# Editing a minibinder against a peptidase M23 domain-containing protein

The target is a peptidase M23 domain-containing protein from Gemmatimonadota.

Target sequence, possibly a single domain: MGAVATIPSVWPLTESGVITQGLLQGVGGQHPGLDIAVSTDSYIRAAGGGRVVEVGTDEVYGLFVVIEHREGYSTVYAHTSAQMVEQGQQVREREVIALSGSSGQSTAPHLHFEVHLNGNPVDPLTMVEQPN

Starting binder: DKELREFLKNFARISKKMLKMLAEYAESDDEEDDEEYEDLKKNAKLFFKKQMRELRRRLRRLRRRRRRRRRRRR

Folding the sequences together gives this model.
């Protein structure tokens, strides 16, 4: 039996980090997720079990990973320094999938984390809990 | 070649982080870490295969550029 898809429920880092910006915050009120300050090369974990649907790069998100979960949920992990998975790969909840960084449009080391439900942004803090 | 040196530097840096994490899991008595260890081993192997393929591609390109330069000088 391979990895089981789950609803996103796990903090996407092995460390707590410092939340610096949340959904719809910041200039223009358009922020599509959660920014968590962490040092470069911190371990990024899958927030739930699922299938990697994209391992990509662009000017804004830098090196990023997208995972499809159950019930129409997906997650995005952006500004990474390394991507440790490939498109089509099944991943377990908590599996380390990337290292954090400052790639793309990022002024300081952090993880940019998004949760989507049926293509629409959802506040990640309703799904995952920052550990102490 | 600056691009090659930067690639190798990044490859070494990321590899070091992966090996450190593998060592931390190997020292853990927590059974949940056994699954994470196996997952990390799998992902590390995929990463190394990908990086070695890219390295070979970059070295072939560098050799071709050097051969073209030598032929032009003759």
């Amino acid at each position: 039996m391979g990895a089981v898809a789950t609803i996103p429920s796990v903090w996407p880092l092995t460390e707590s980090g410092v939340i610096t910006q949340g959904l719809l915050q910041g200039v223009g009120g358009q922020h599509p997720g959660l920014d968590i300050a962490v040092s470069t090369d911190s371990y990024i974990r899958a927030a739930g079990g699922g299938r990697v649907v994209e391992v990509g790069t662009d000017e804004v998100y830098g090196l990023f990973v997208v995972i499809e979960h159950r019930e129409g949920y997906s997650t995005v992990y952006a500004h990474t320094s390394a991507q440790m998975v490939e498109q089509g790969q099944q991943v377990r909840e908590r599996e380390v999938i990337a290292l954090s960084g400052s790639s793309g449009q990022s002024t300081a080391p952090h993880l940019h984390f998004e949760v989507h439900l049926n293509g629409n942004p959802v506040d990640p803090l309703t799904m995952v809990e920052q550990p102490n | 070649d600056k691009e090659l040196r930067e690639f190798l530097k990044n490859f070494a840096r990321i590899s070091k982080k992966m090996l450190k994490m593998l060592a931390e899991y190997a020292e853990s008595d927590d059974e949940e870490d056994d699954e994470e260890y196996e997952d990390l081993k799998k992902n590390a192997k995929l990463f190394f295969k990908k990086q070695m393929r890219e390295l070979r591609r970059r070295l072939r390109r560098l050799r071709r550029r050097r051969r073209r330069r030598r032929r032009r000088r003759r």

All structures and binding outcomes here are a model's predictions, not measurements.

## R to M at position 13, I to F at 14, E to F at 36, D to S at 39

Our model estimates that these four edits diminish binding. In the starting binder, R13, E36 and D39 form salt bridges with target D41, R45 and R92, respectively, while I14 rests against target A82 and L99. The mutant has no reliable bound structure, plausibly because three charge pairs disappear together. The starting design remains the running best.

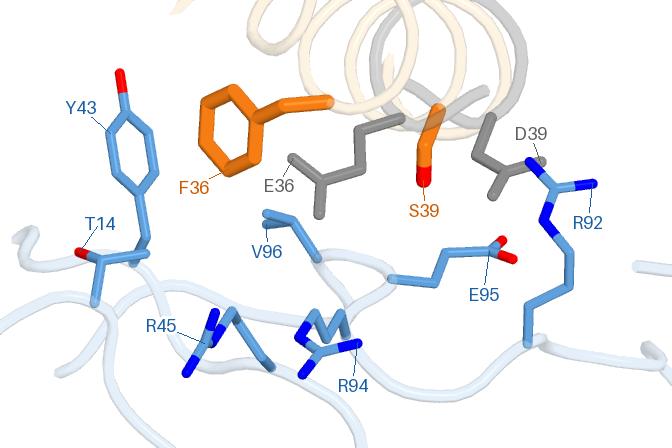
E to F at position 36 and D to S at 39 near target R45, R92 and E95, with old side chains gray, new ones orange and target residues blue. These views use one predicted model apiece and draw its polar contacts as dashes; the text follows the consensus of the predictions, so the two can differ.

## A to E at position 23

The predicted effect of this first-helix edit on binding is favorable. Neither side chain holds a contact with the target, so the benefit is presumably indirect. On the binder's second helix, L46 now meets target V85, F47 meets target A82, and K50 hydrogen-bonds to the V85 backbone. E23 is carried forward.

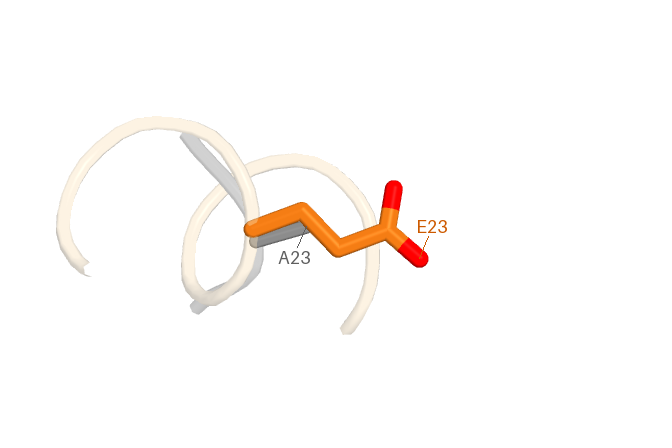
A to E at position 23, with no target residue close enough to draw.

## E to R at position 6, S to A at 15, L to G at 19, K to R at 49

This mutant is expected to lose affinity. None of the four positions engages the target before or after, yet binder K50 loses its hydrogen bond to target V85. Glycine may destabilize the first helix, but its effect is not isolated. The edits are dropped.

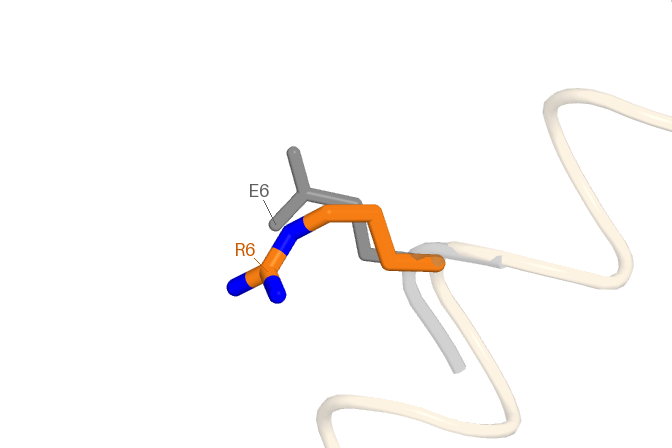
E to R at position 6, with no target residue in drawing range.

## L to R at position 40

The model flags this second-helix edit as probably binding far more loosely than the running best. Binder L40 only grazes target M84, but with arginine the binder cannot be placed confidently. A positive charge may be poorly tolerated beside that nonpolar side chain. L40 stays.

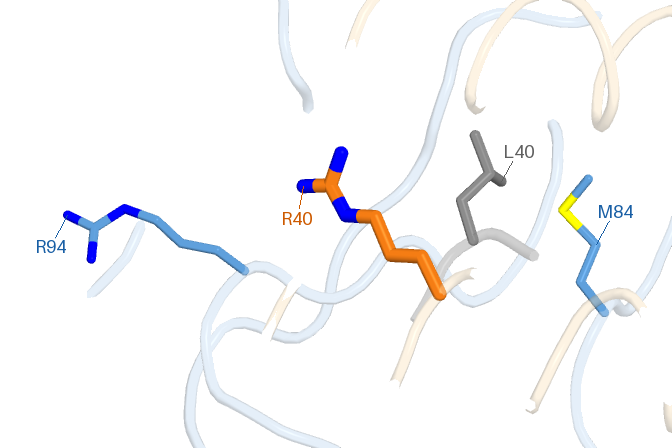
L to R at position 40, near target M84 and R94.

## D to Y at position 39, L to I at 40, K to L at 42, F to Y at 47

Our model estimates that these second-helix edits sharply diminish binding. In the running best, D39 and K42 form salt bridges with target R92 and E95, L40 brushes target M84, and F47 lies against target A82. No dependable complex emerges for the mutant. Removing both charges is a possible cause, and the set is discarded.

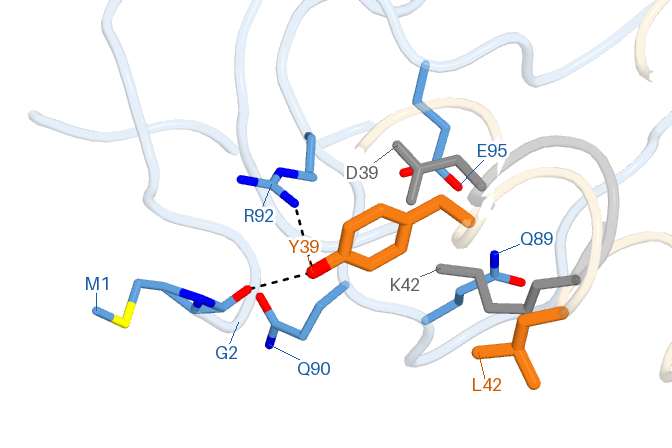
D to Y at position 39 and K to L at 42, near target Q89, R92 and E95.

## E to F at position 3, D to G at 30, K to R at 42, K to S at 50

The computed effect of these edits on binding is strongly unfavorable. Binder E3, in the first helix, and D30, in the loop, have no lasting target contacts. Binder K42 pairs with target E95, and K50 reaches the target's V85 backbone. Serine may be too short for that hydrogen bond, but the mutant's placement is uncertain and no single edit can be blamed. None is kept.

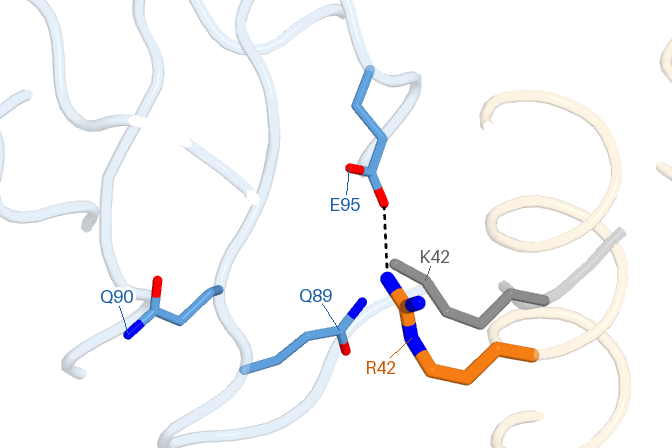
K to R at position 42, near target Q89, Q90 and E95.

## E to L at position 35

The L35 mutant is predicted to lose affinity. E35, on the binder's second helix, lies against target R92 and forms a salt bridge with it, and leucine does neither. Binder L46 and F47 also lose their packing, although K17 gains a hydrogen bond to the target's D41 backbone. The charge pair appears to matter, and E35 stays.

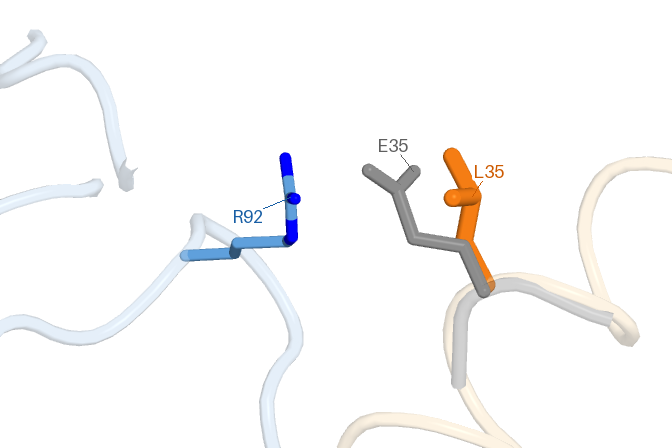
E to L at position 35, beside target R92.

## K to F at position 17

The model flags this first-helix edit as probably far weaker in binding than the running best. Binder K17 lies along target D41 and Y43 and makes a backbone hydrogen bond to Y43. The mutant finds no convincing fit, suggesting that a rigid ring cannot replace a flexible, positive chain beside acidic D41. K17 stays.

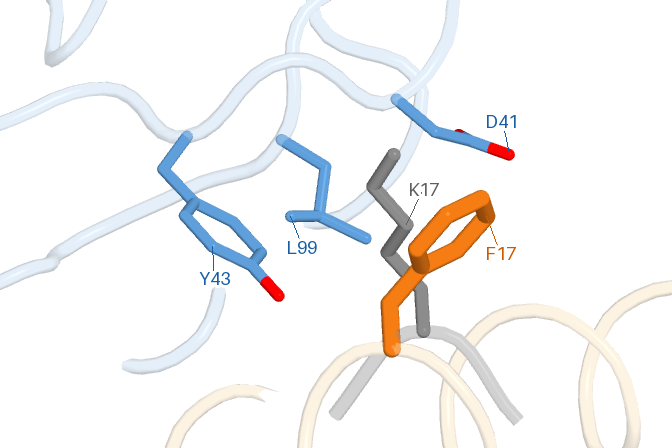
K to F at position 17, near target D41, Y43 and L99.

## E to P at position 35

Our model estimates that proline here diminishes binding. It still touches target R92 but cannot form the salt bridge. Binder Y25 loses its hydrogen bond to target R45, and binder F47 leaves target A82. Proline may strain the helix, though the missing charge would explain both this mutant and the leucine one. The edit is dropped.

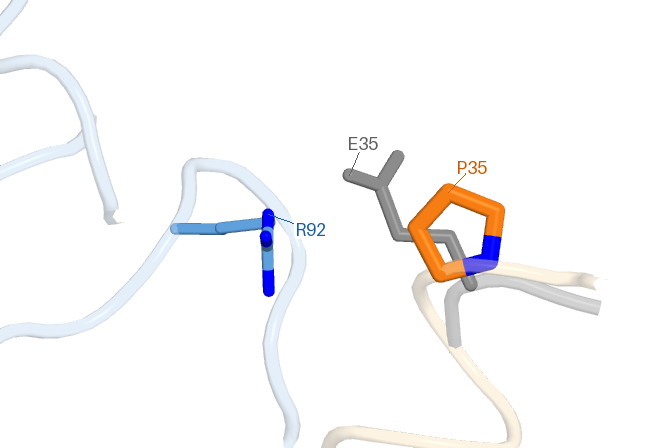
E to P at position 35, beside target R92.

## F to W at position 47

The predicted effect of this second-helix edit on binding is strongly favorable. Both rings sit against target A82, so the contacts alone do not explain the gain. Tryptophan's broader face may cover the surface around this small side chain more fully. W47 joins E23 in the running best.

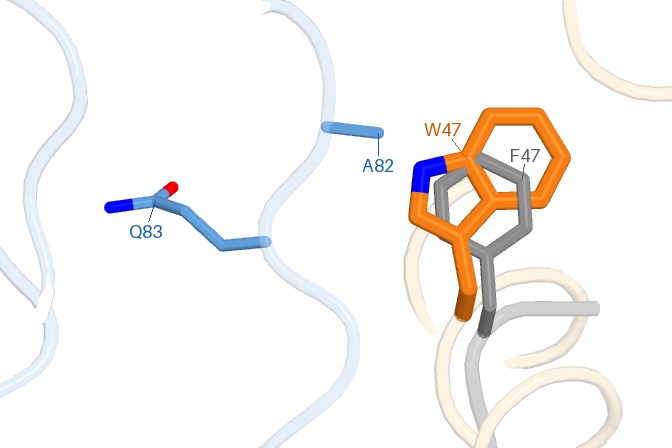
F to W at position 47, near target A82 and Q83.

## K to R at position 20

The R20 mutant is expected to roughly keep the affinity of the running best. This first-helix position stays positive and has no persistent target contact with either residue, which probably explains the indifference. K20 is retained.

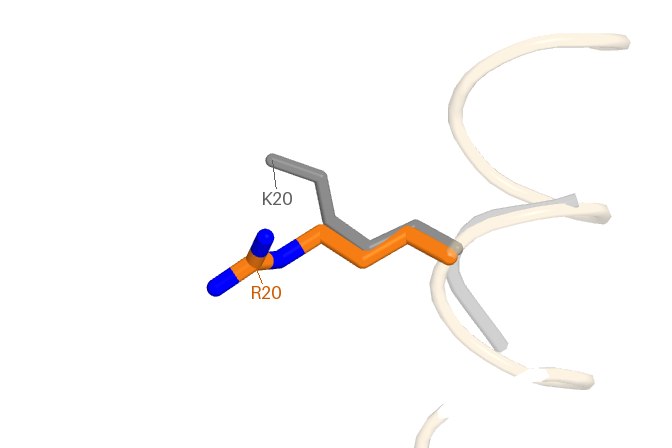
K to R at position 20, with no target residue near enough to show.

## K to R at position 42

The model flags this edit as probably indistinguishable from the running best. Either side chain makes the salt bridge to target E95, suggesting that charge matters more here than shape. K42 stays.

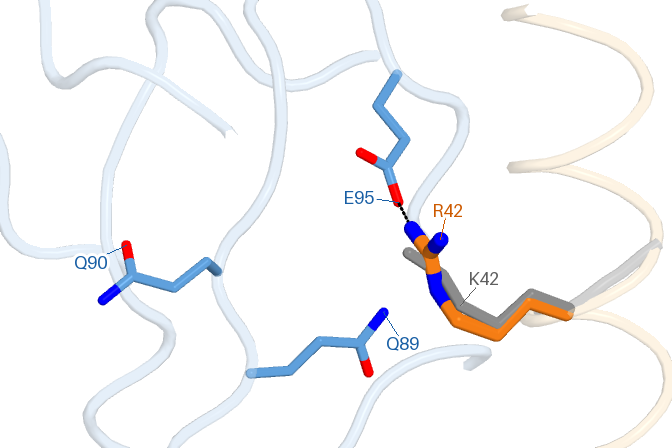
K to R at position 42, alongside target Q89, Q90 and E95.

## S to A at position 15

Our model estimates that this first-helix edit leaves binding about the same. Neither residue engages the target. Elsewhere, binder E24 gains a hydrogen bond to target Y43 and binder L40 meets target V96, so added contacts need not mean a better design. The edit is not kept.

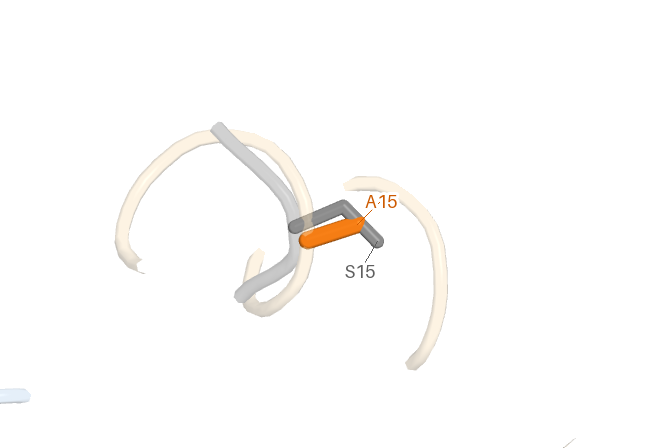
S to A at position 15, with no target residue close enough to draw.

## K to Y at position 17

The computed effect of tyrosine here on binding is strongly unfavorable. Lysine lies against target D41 and Y43, whereas the mutant has no trustworthy bound arrangement. Tyrosine fares like phenylalanine despite its hydroxyl, pointing to ring bulk or lost charge as the likely problem. K17 stays.

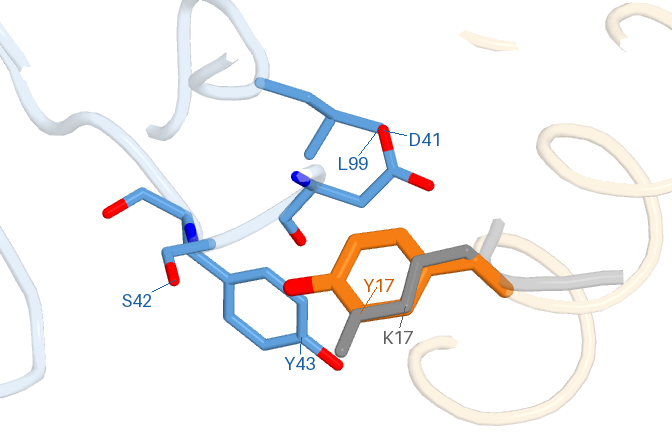
K to Y at position 17, with the mutant laid onto the earlier design's pose near target D41, Y43 and L99.

## L to Y at position 40

The Y40 mutant is predicted to have about the affinity of the running best. Where leucine skims target M84, tyrosine settles against both M84 and V96, and binder K17 gains hydrogen bonds to target D41 and Y43. The site seems to accept bulk, which suggests that charge is arginine's difficulty here. L40 is retained.

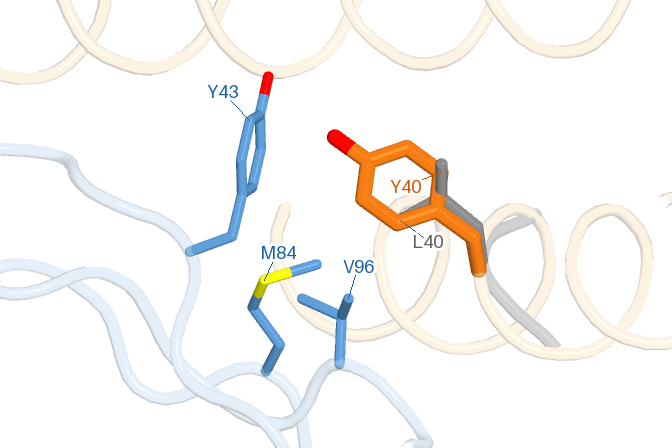
L to Y at position 40, near target Y43, M84 and V96.

## M to I at position 18, E to Q at 27, L to I at 46, R to G at 66

The model flags this mutant as probably binding more tightly than the running best. First-helix I18 keeps methionine's contact with target M84, and second-helix I46 keeps leucine's with target V85 and E86. Positions 27 and 66 have no stable target contacts in either form. The isoleucines may fit more snugly, but their partners are unchanged and no one edit can take the credit. All four are carried forward.

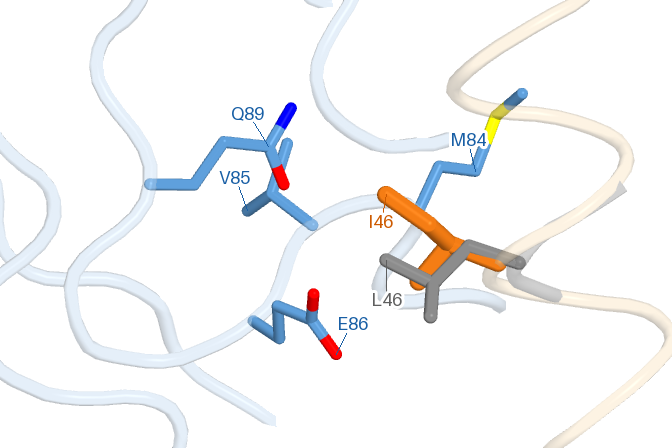
L to I at position 46, near target M84, V85 and E86.

## R to V at position 13, E to I at 35, E to M at 36, W to D at 47

Our model estimates that these edits greatly diminish binding. Salt bridges to target D41, R92 and R45 vanish: V13 hardly reaches D41, I35 merely leans on R92, and M36 lies against target R92 and R94. Binder W47 covers target A82 and M84, whereas D47 keeps only M84 and sets a charge beside it. Other contacts shift both ways. Losing the charge pairs and the large ring probably outweighs any new packing, and the set is dropped.

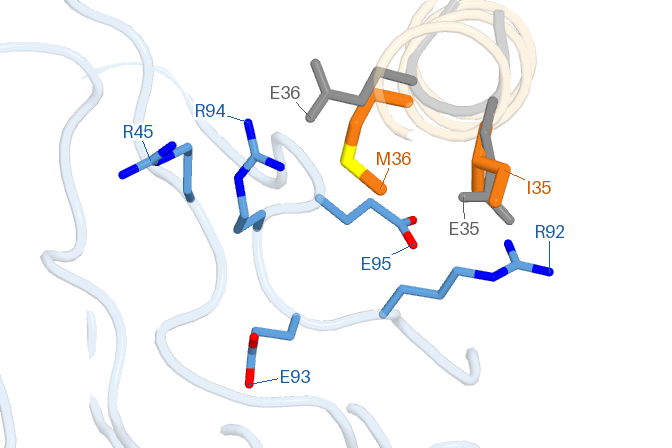
E to M at position 36 and E to I at 35, near target R45, R92 and R94.

## K to R at position 42, in the updated binder

The predicted effect of this edit on binding is essentially null. With I46 now one helical turn away, arginine again preserves the salt bridge to target E95. K42 stays.

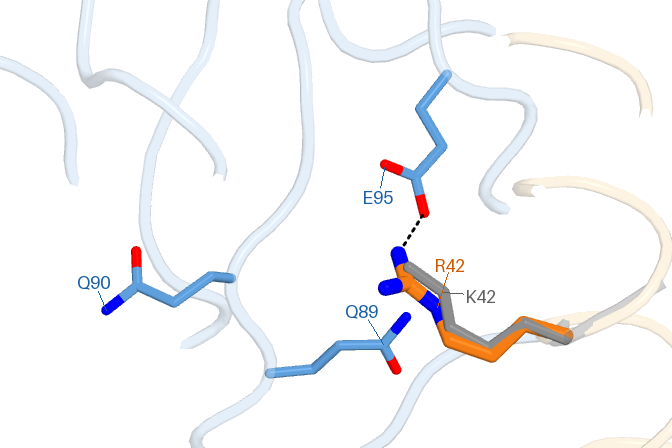
K to R at position 42, with target Q89, Q90 and E95.

## M to I at position 21, Y to D at 25, E to W at 35, E to W at 36

This mutant is expected to lose affinity. On the first helix, I21 keeps target Y43 but loses V96, and D25 lacks tyrosine's hydrogen bond to target R45. On the second, packing replaces two salt bridges, with W35 against target R92 and W36 against target R94 and V96. Binder L40 also reaches V96. The added nonpolar contact apparently does not repay the losses, and the edits are discarded.

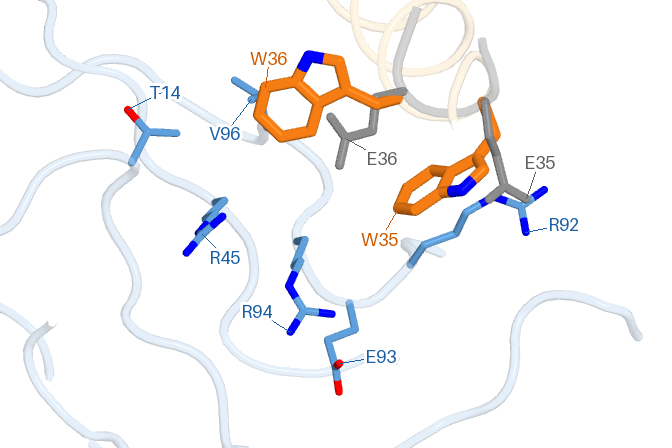
E to W at positions 36 and 35, near target R45, R92, R94 and V96.

## The resulting design

The overall best carries A to E at position 23, F to W at 47, M to I at 18, E to Q at 27, L to I at 46 and R to G at 66. It is predicted to bind far better than the start, with a confidently modelled interface.

Final binder: DKELREFLKNFARISKKILKMLEEYAQSDDEEDDEEYEDLKKNAKIWFKKQMRELRRRLRRLRRRGRRRRRRRR

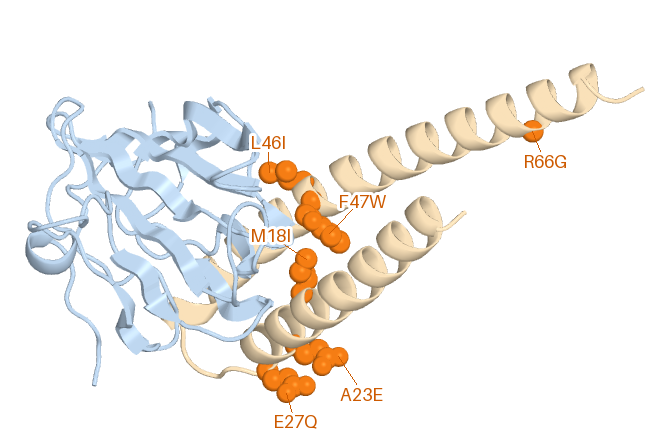
The whole final complex, with the target pale blue, the binder pale orange and side chains that differ from the start as orange spheres.

## What this target wants from a binder

The predictions favor a nonpolar center. Binder I14, I18, M21, I46 and W47 cover target Y43, A82, M84, V85 and V96, and tryptophan at position 47 gives the largest gain from a single edit. Binder N43, never edited, rests on target M84 and hydrogen-bonds to Q89, E95 and the V96 backbone.

Around that center they favor complementary charges: acidic binder residues at 35, 36 and 39 facing target R92 and R45, R13 facing target D41, and lysine or arginine at 42 facing target E95. Among these, only position 35 has its charge removed in isolation. The best design also keeps flexible K17 along target D41 and Y43, Y25 hydrogen-bonded to target R45, and K50 reaching the target backbone at Q83 and V85.

The predictions disfavor aromatic rings at binder position 17, arginine at 40, and trading salt bridges for hydrophobic bulk.